Interviewer: The target is a bacterial sigma 54 modulation protein, also called S30EA ribosomal protein, or possibly one domain of it.

Its sequence is: MQIQVNTDRHIPGDDTLTDSIREELQHSLKRFDEHVTRVEVHLSDQNSENRGGADDIRCLIEARIEGLQPNVVTHDAATIKQAFTGATDKMKRVLTTTIERMQSR

The starting design, an 83-residue minibinder, is: SEYRRRARRLSDELQRELQRRGYQVYAQYEDDSDNFILAIEDRDGRRYWIVLDPDDGRGGGLRIRVYPPDERIARAVRRVVNQ

Computed backbone of the complex, before any changes:
Amino acid sequence: MQIQVNTDRHIPGDDTLTDSIREELQHSLKRFDEHVTRVEVHLSDQNSENRGGADDIRCLIEARIEGLQPNVVTHDAATIKQAFTGATDKMKRVLTTTIERMQSR
Amino acid sequence: SEYRRRARRLSDELQRELQRRGYQVYAQYEDDSDNFILAIEDRDGRRYWIVLDPDDGRGGGLRIRVYPPDERIARAVRRVVNQ
Repeated sequence: MQIQVNTDRHIPGDDTLTDSIREELQHSLKRFDEHVTRVEVHLSDQNSENRGGADDIRCLIEARIEGLQPNVVTHDAATIKQAFTGATDKMKRVLTTTIERMQSR
Repeated sequence: SEYRRRARRLSDELQRELQRRGYQVYAQYEDDSDNFILAIEDRDGRRYWIVLDPDDGRGGGLRIRVYPPDERIARAVRRVVNQ
């Protein structure tokens, strides 16, 4: 599968961060590799003004399955790792359900 | 809840407005945190995600964000919100 990682201007998006996210997502979604063609990840800081609320990092993930509608999830957390991990877990559940429906028909 | 009814209604209206403006709405999602997500594509195949979530920064409302930011989509959002 192809994995693209995007960050907004308030998240330091150096190659080390994006490479580690890509590698982790590749491993986490490995069992879906026969179905998923492309994964796109967007990381953003919802508190762009730094107004003193809890840091809300949002991870949005879209996964595309050939011949089906794509699946989209989001997860908000205090850190990049927590937001990414939560979104990845949601995507695994969504892909499991989607593939089970496809195979049961 | 009143938020979920309002967000769902607004999501439906936004979907129709975006389609009228030539965007394809190719997916939608409602998660367990009361987020509503519209995934759209323009004529050039560029993709955008519109997230409606509870506004917890200003005392209970509805916040709409566009990923990536786009002024034409933002205008469509404002038209739906202000009608």

What is the site like?

Designer: It is mainly a sheet face, where the target's hydrophobic L60 and V72 lie among charged E40, R58, E62 and R64. A nearby helix carries K90 and R93. All structures and binding changes here come from computation, not measurement.

Interviewer: Each mutant alters the best binder so far, the template. Take D53->N in strand 3, where the aspartate forms a salt bridge with target R58. Does it hold on as well as before?

Designer: No, it is predicted to hold on less well. No reliable pose emerges, but the aspartate's charge probably matters, since asparagine is similar in shape.

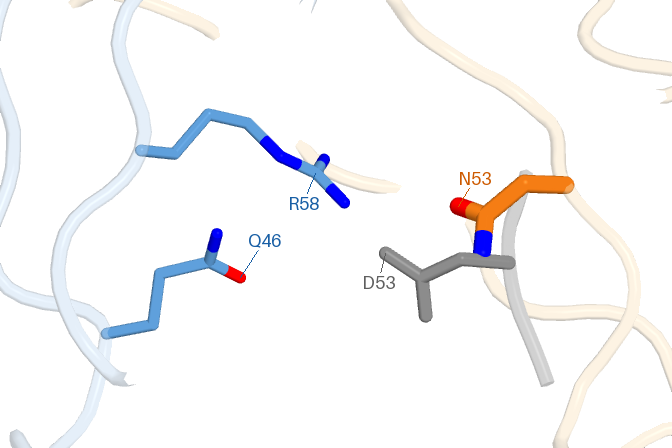
D53->N is shown near target Q46 and R58, with the old side chain gray, the new one orange and target residues blue. The close-ups each come from a single predicted structure, whose polar contacts are dashed; the description keeps to bonds found in a majority of the models.

Interviewer: Consider Y29->G, S33->E and R47->W. Y29 grazes target V72 and V94, S33 grazes K90, and R47 sits near the like-charged R64. True or false: binding changes very little.

Designer: False; predicted binding deteriorates sharply. With no dependable model of the complex, the blame cannot be divided.

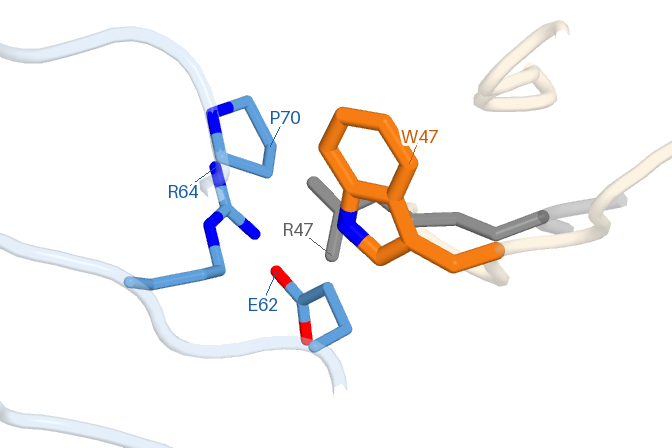
R47->W is shown with target E62, R64 and P70.

Interviewer: In strand 3, W49 lies against target E40, H42, L60, E62 and V72, hydrogen-bonding to E62. Quick check on W49->Y: gain, loss, or wash?

Designer: A predicted wash, so W49 stays. Tyrosine gives up V72, keeps the rest and adds a hydrogen bond to E40, apparently an even trade.

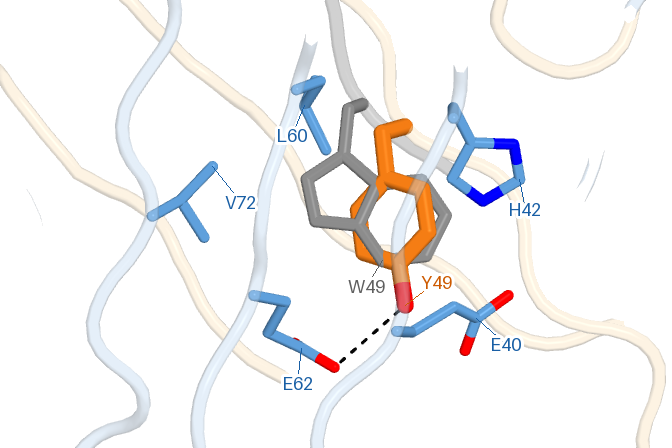
W49->Y is shown among target E40, H42, L60, E62 and V72.

Interviewer: The binder's loop residue D31 only brushes target T74. How does D31->E change affinity?

Designer: It raises predicted affinity greatly, and this mutant becomes the template. E31 makes no lasting target contact that would explain it. Elsewhere, binder Q28 now meets target V72 and hydrogen-bonds to its backbone, while Y26 leaves target E62 for Q69. Perhaps the loop change lets strand 1 settle better.

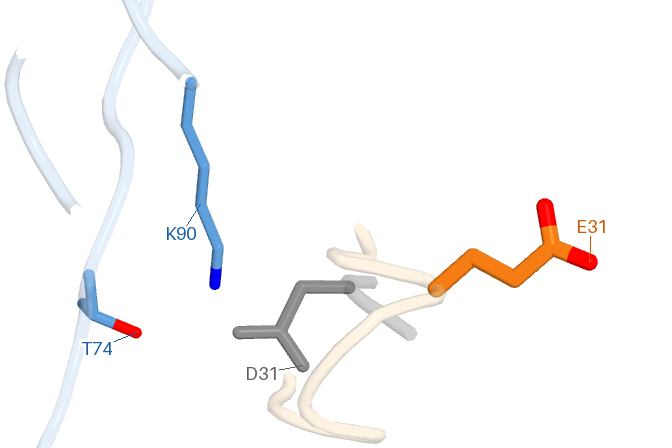
D31->E is shown near target T74 and K90.

Interviewer: In strand 3, R47 now forms salt bridges with target E40 and E62 while pressing against the like-charged R38 and R64. Does the R47->Y mutant hold on as well?

Designer: No, its modelled hold is far weaker. Tyrosine still touches both arginines but loses the salt bridges, which likely outweighed the repulsion.

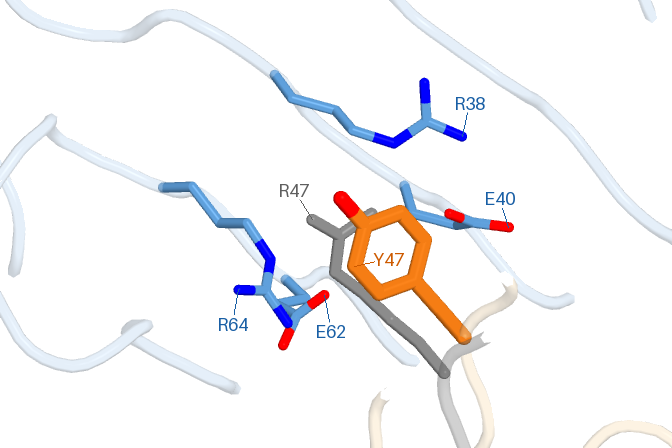
R47->Y is shown with target R38, E40, E62 and R64.

Interviewer: Now Y26->W, D56->P and G57->R. Y26 rests on target Q69 and P70, while the two loop residues have no regular partner. True or false: little changes.

Designer: True, as computed, and the template stays. Tryptophan covers the same pair, which may explain the tie. P56 and R57 find no stable partner, though binder S33 gains a hydrogen bond to target K90.

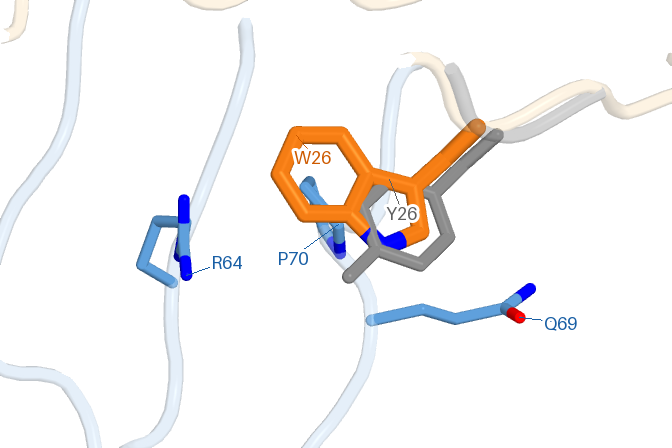
Y26->W is shown beside target R64, Q69 and P70.

Interviewer: Y26->Q changes that same contact, alongside E41->S and R63->D. E41 pairs with target R64, and R63 sits near the positive R58. Gain, loss, or wash?

Designer: A wash in the predictions, so none is kept. Q26 still meets target Q69 and P70. S41 loses its salt bridge while D63 gains one with target R51, possibly in compensation.

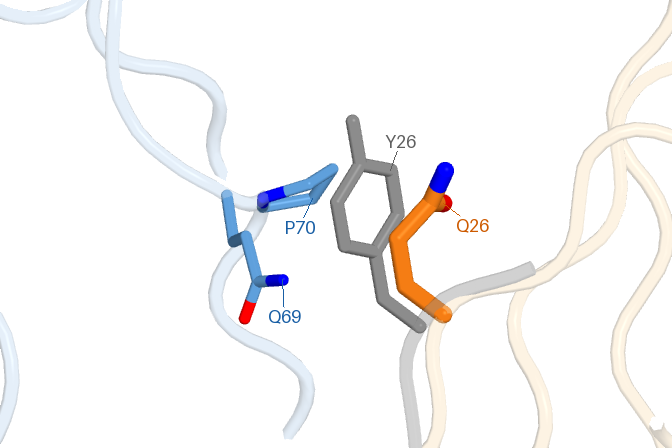
Y26->Q is shown beside target Q69 and P70.

Interviewer: How does G57->R alone change affinity, given that the glycine has no lasting target contact?

Designer: Predicted affinity stays about level, and glycine remains. Arginine lies against target R51 and hydrogen-bonds to the N50 and R51 backbone, and binder S33 again bonds to K90. Ordering flexible loops may cost what these contacts earn.

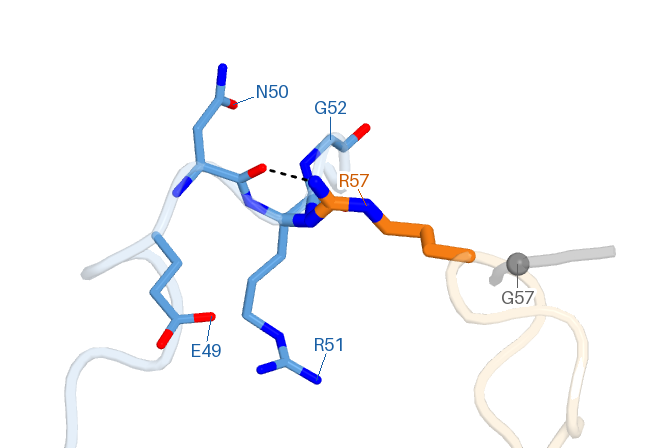
G57->R is shown with target E49, N50, R51 and G52.

Interviewer: Next come E30->D, E41->I and V51->K. In strand 1, E30 touches target V73, hydrogen-bonds to T74's backbone and side chain, and pairs with K90. E41 pairs with R64, and V51 skims R58, L60 and T74. Does the mutant hold on as well?

Designer: No, it is expected to hold far less well, and its placement is uncertain. Aspartate may be too short, or lysine may repel target R58, but neither is isolated.

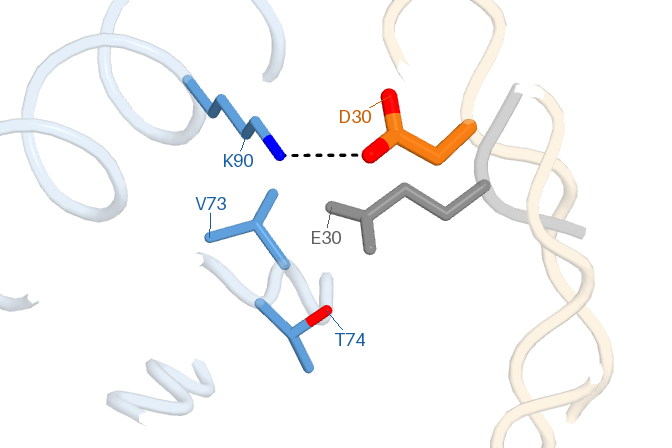
E30->D is shown with target V73, T74 and K90.

Interviewer: Loop residue D32 forms a salt bridge with target R93. True or false: D32->E changes binding very little.

Designer: True, by prediction, so D32 stays. Glutamate keeps the bridge and also touches target K90, suggesting that either length serves.

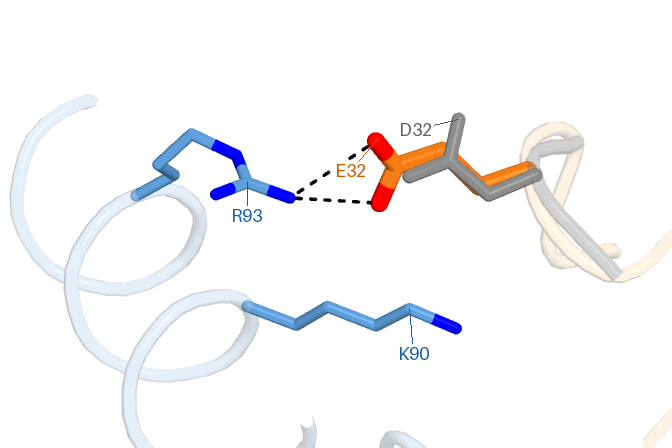
D32->E is shown beside target K90 and R93.

Interviewer: Take Y26->W, E41->R and R47->S. Y26 rests on target Q69 and P70, E41 pairs with R64, and R47 bridges E40 and E62 while crowding R38 and R64. Gain, loss, or wash?

Designer: A predicted gain, and all three enter the template. W26 keeps the same partners. From strand 2, R41 takes over the bridge to target E62, though it lies against the positive R64, and S47 hydrogen-bonds to E40 and R64. This may suit the mixed charges better, but no single mutation can be credited.

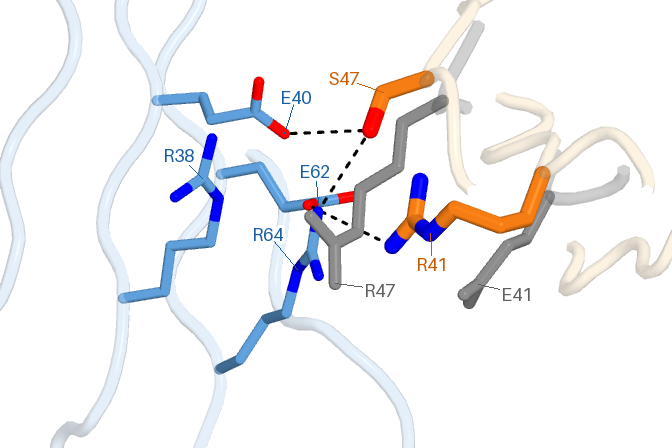
R47->S and E41->R are shown with target R38, E40, E62 and R64.

Interviewer: How does S47->L, replacing the serine bonded to target E40 and R64, change affinity?

Designer: It lowers computed affinity steeply, leaving no trustworthy pose. Leucine's side chain cannot hydrogen-bond and is probably too greasy for these charged neighbours.

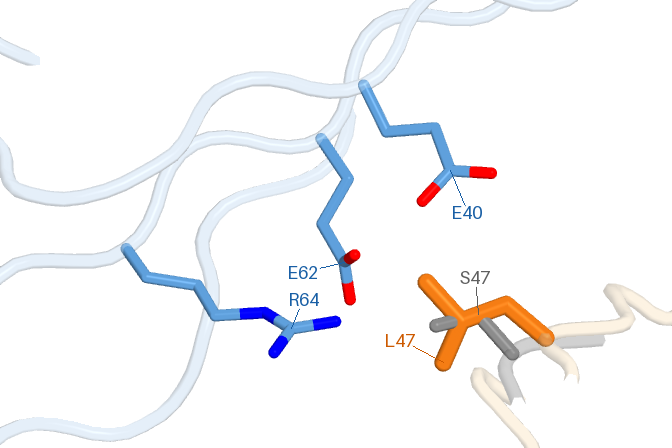
S47->L is shown with target E40, E62 and R64.

Interviewer: In strand 1, Q28 touches target V72 and bonds to its backbone. Does the Q28->L mutant hold on as well?

Designer: Yes, about as well in the model, and Q28 stays. Leucine loses the bond but nestles against target Q69 and V72, which may compensate.

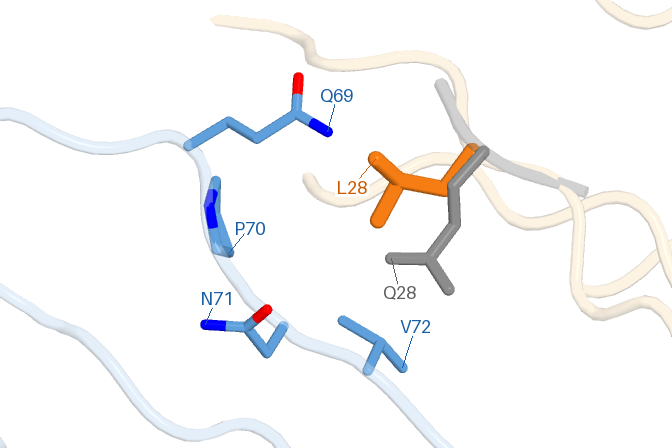
Q28->L is shown with target Q69, P70, N71 and V72.

Interviewer: Consider E30->Y, D32->Q and N35->L. E30 engages target V73, T74 and K90, D32 now only skims K90 and R93, and N35 hydrogen-bonds to T74. True or false: binding hardly moves.

Designer: False; modelled binding deteriorates greatly. Y30 merely grazes target P70 and V72, L35 grazes T74, and Q32 has no steady partner. Binder Q28 also loses V72. The lost hydrogen bonds along this target strand are a likely cause.

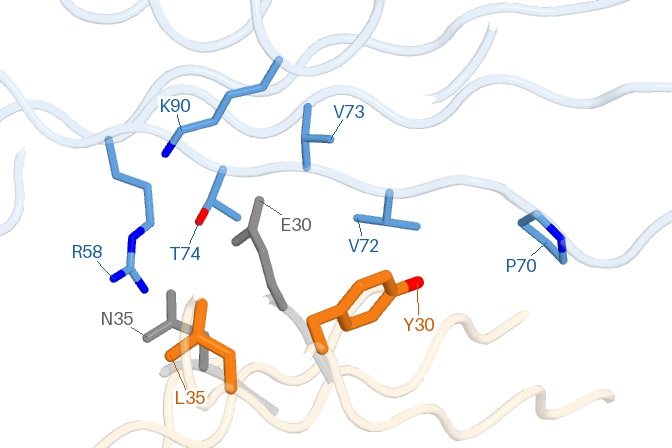
E30->Y and N35->L are shown with target R58, P70, V72, V73, T74 and K90.

Interviewer: Now Q28->W, with R63->F and Y67->S in strand 4. Q28 holds target V72, R63 lies near R58, and Y67 rests on S44 and R58, hydrogen-bonding to Q46 and R58. Gain, loss, or wash?

Designer: A large predicted loss. W28 meets target P70 and V72, and F63 meets R51, but S67 loses contact and binder E30 loses its bridge to K90. New salt bridges elsewhere apparently cannot compensate. The missing tyrosine is plausibly costly, though it is not isolated.

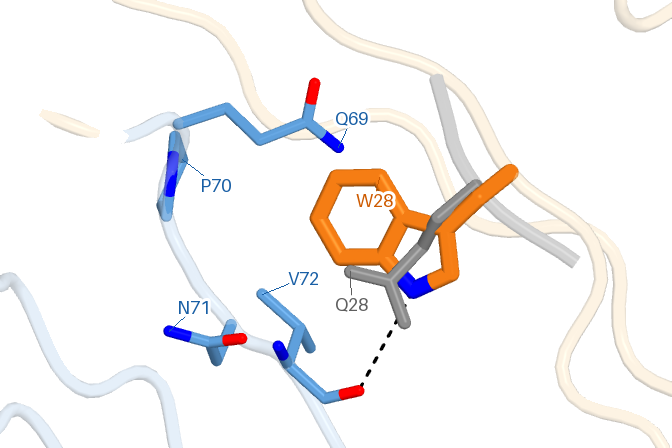
Q28->W is shown with target Q69, P70, N71 and V72.

Interviewer: S33 brushes target T74, R41 bridges E62 beside R64, and R65 skims Q46 and R58. How do S33->F, R41->E and R65->M change affinity?

Designer: They are predicted to lower it. F33 lies against target H75 and K90, E41 pairs with R64 instead of E62, and M65 stays marginal. These contacts offer no clear explanation.

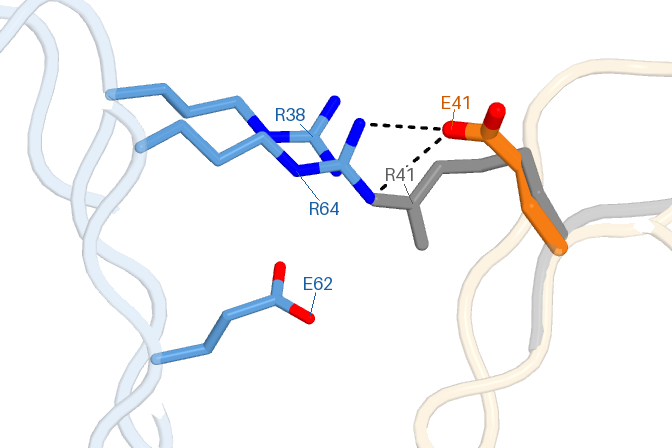
R41->E is shown with target R38, E62 and R64.

Interviewer: Combine R41->E with E30->Q and W49->Y instead. R41 bridges target E62, E30 engages V73, T74 and K90, and W49 covers E40, L60, E62 and V72. Does this mutant hold on as well?

Designer: Yes, its computed hold is similar, and the template stays. Q30 keeps V73 and both T74 hydrogen bonds, while binder D32 and S33 pick up target K90. E41 pairs with R64, and Y49 covers the same patch plus H42, bonding to E40 and E62. The main interactions seem preserved or replaced.

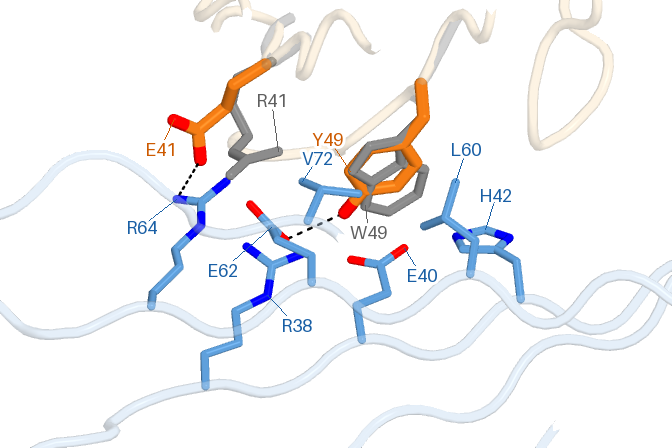
W49->Y and R41->E are shown with target R38, E40, H42, L60, E62, R64 and V72.

Interviewer: Take A39->E, S47->Y and V51->M. A39 grazes target E62, P70 and V72, S47 bonds to E40 and R64, and V51 skims R58, L60 and T74. True or false: little changes.

Designer: False; predicted binding falls sharply, with no convincing pose. All three side chains grow, so crowding is plausible, and tyrosine at 47 has already fared badly alone.

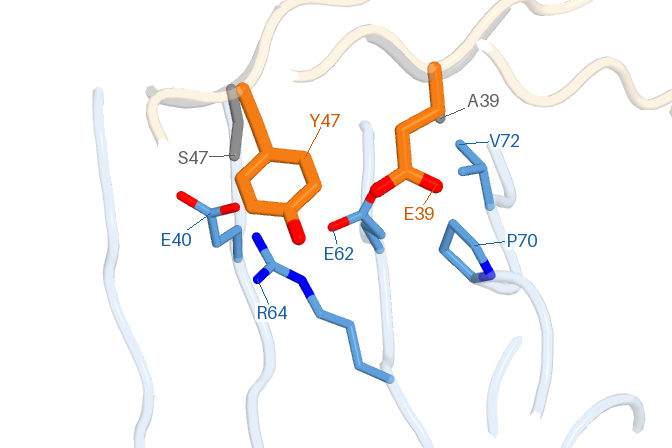
S47->Y and A39->E are laid onto the template's pose beside target E40, E62, R64, P70 and V72.

Interviewer: A39->F replaces that same lightly touching alanine, together with R41->N and D56->N. R41 bridges target E62, and D56 has no regular partner. Gain, loss, or wash?

Designer: A large computed loss. F39 meets target P70, N71 and V72, N41 only brushes R64, and N56 stays unengaged. Binder S47 and W49 lose their hydrogen bonds to E40 and E62, respectively. The added bulk, the lost bridge or both may unsettle this patch.

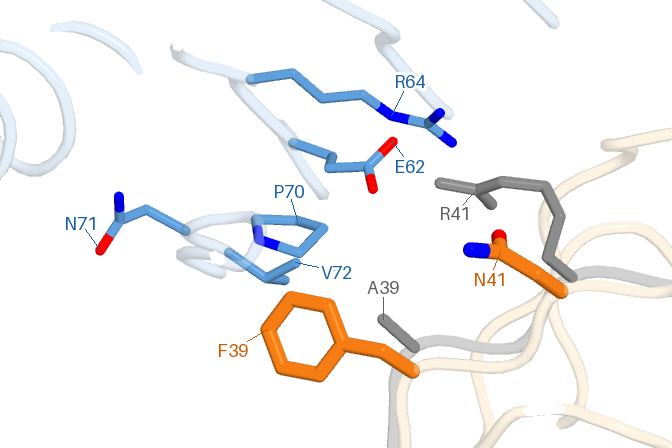
A39->F and R41->N are shown with target E62, R64, P70, N71 and V72.

Interviewer: Which design comes out best?

Designer: The one carrying Y26->W, D31->E, E41->R and R47->S. It is predicted to bind far better than the start, with a confidently modelled interface.

Its sequence is: SEYRRRARRLSDELQRELQRRGYQVWAQYEEDSDNFILAIRDRDGRSYWIVLDPDDGRGGGLRIRVYPPDERIARAVRRVVNQ

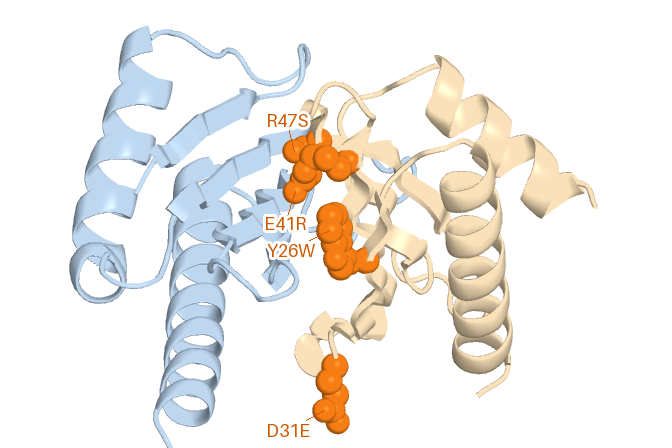
The final complex shows the target pale blue and the binder pale orange, with side chains that differ from the start as orange spheres.

Interviewer: What does this target want from a binder?

Designer: The predictions favor hydrogen bonds to target T74 from a long polar residue at binder position 30, glutamate or glutamine, supported by N35. Binder I37 and glutamine or leucine at 28 cover target V72, while position 26 accepts an aromatic or glutamine against Q69 and P70. Glutamate is strongly preferred to aspartate at 31, apparently for indirect reasons.

Across the sheet, they favor tryptophan or tyrosine at 49 over target L60 and E62, with an acid at 53 and probably tyrosine at 67 beside target R58. Position 47 needs a polar side chain that engages the target's charged cluster. Serine does so in the best design, alongside arginine at 41, though glutamate at 41 can serve in some combinations.

They argue against leucine or aromatics at 47, against neutralizing D53 and, less certainly, against enlarging 39 or 51. Extra contacts from loop positions 32 and 57 bring no predicted benefit.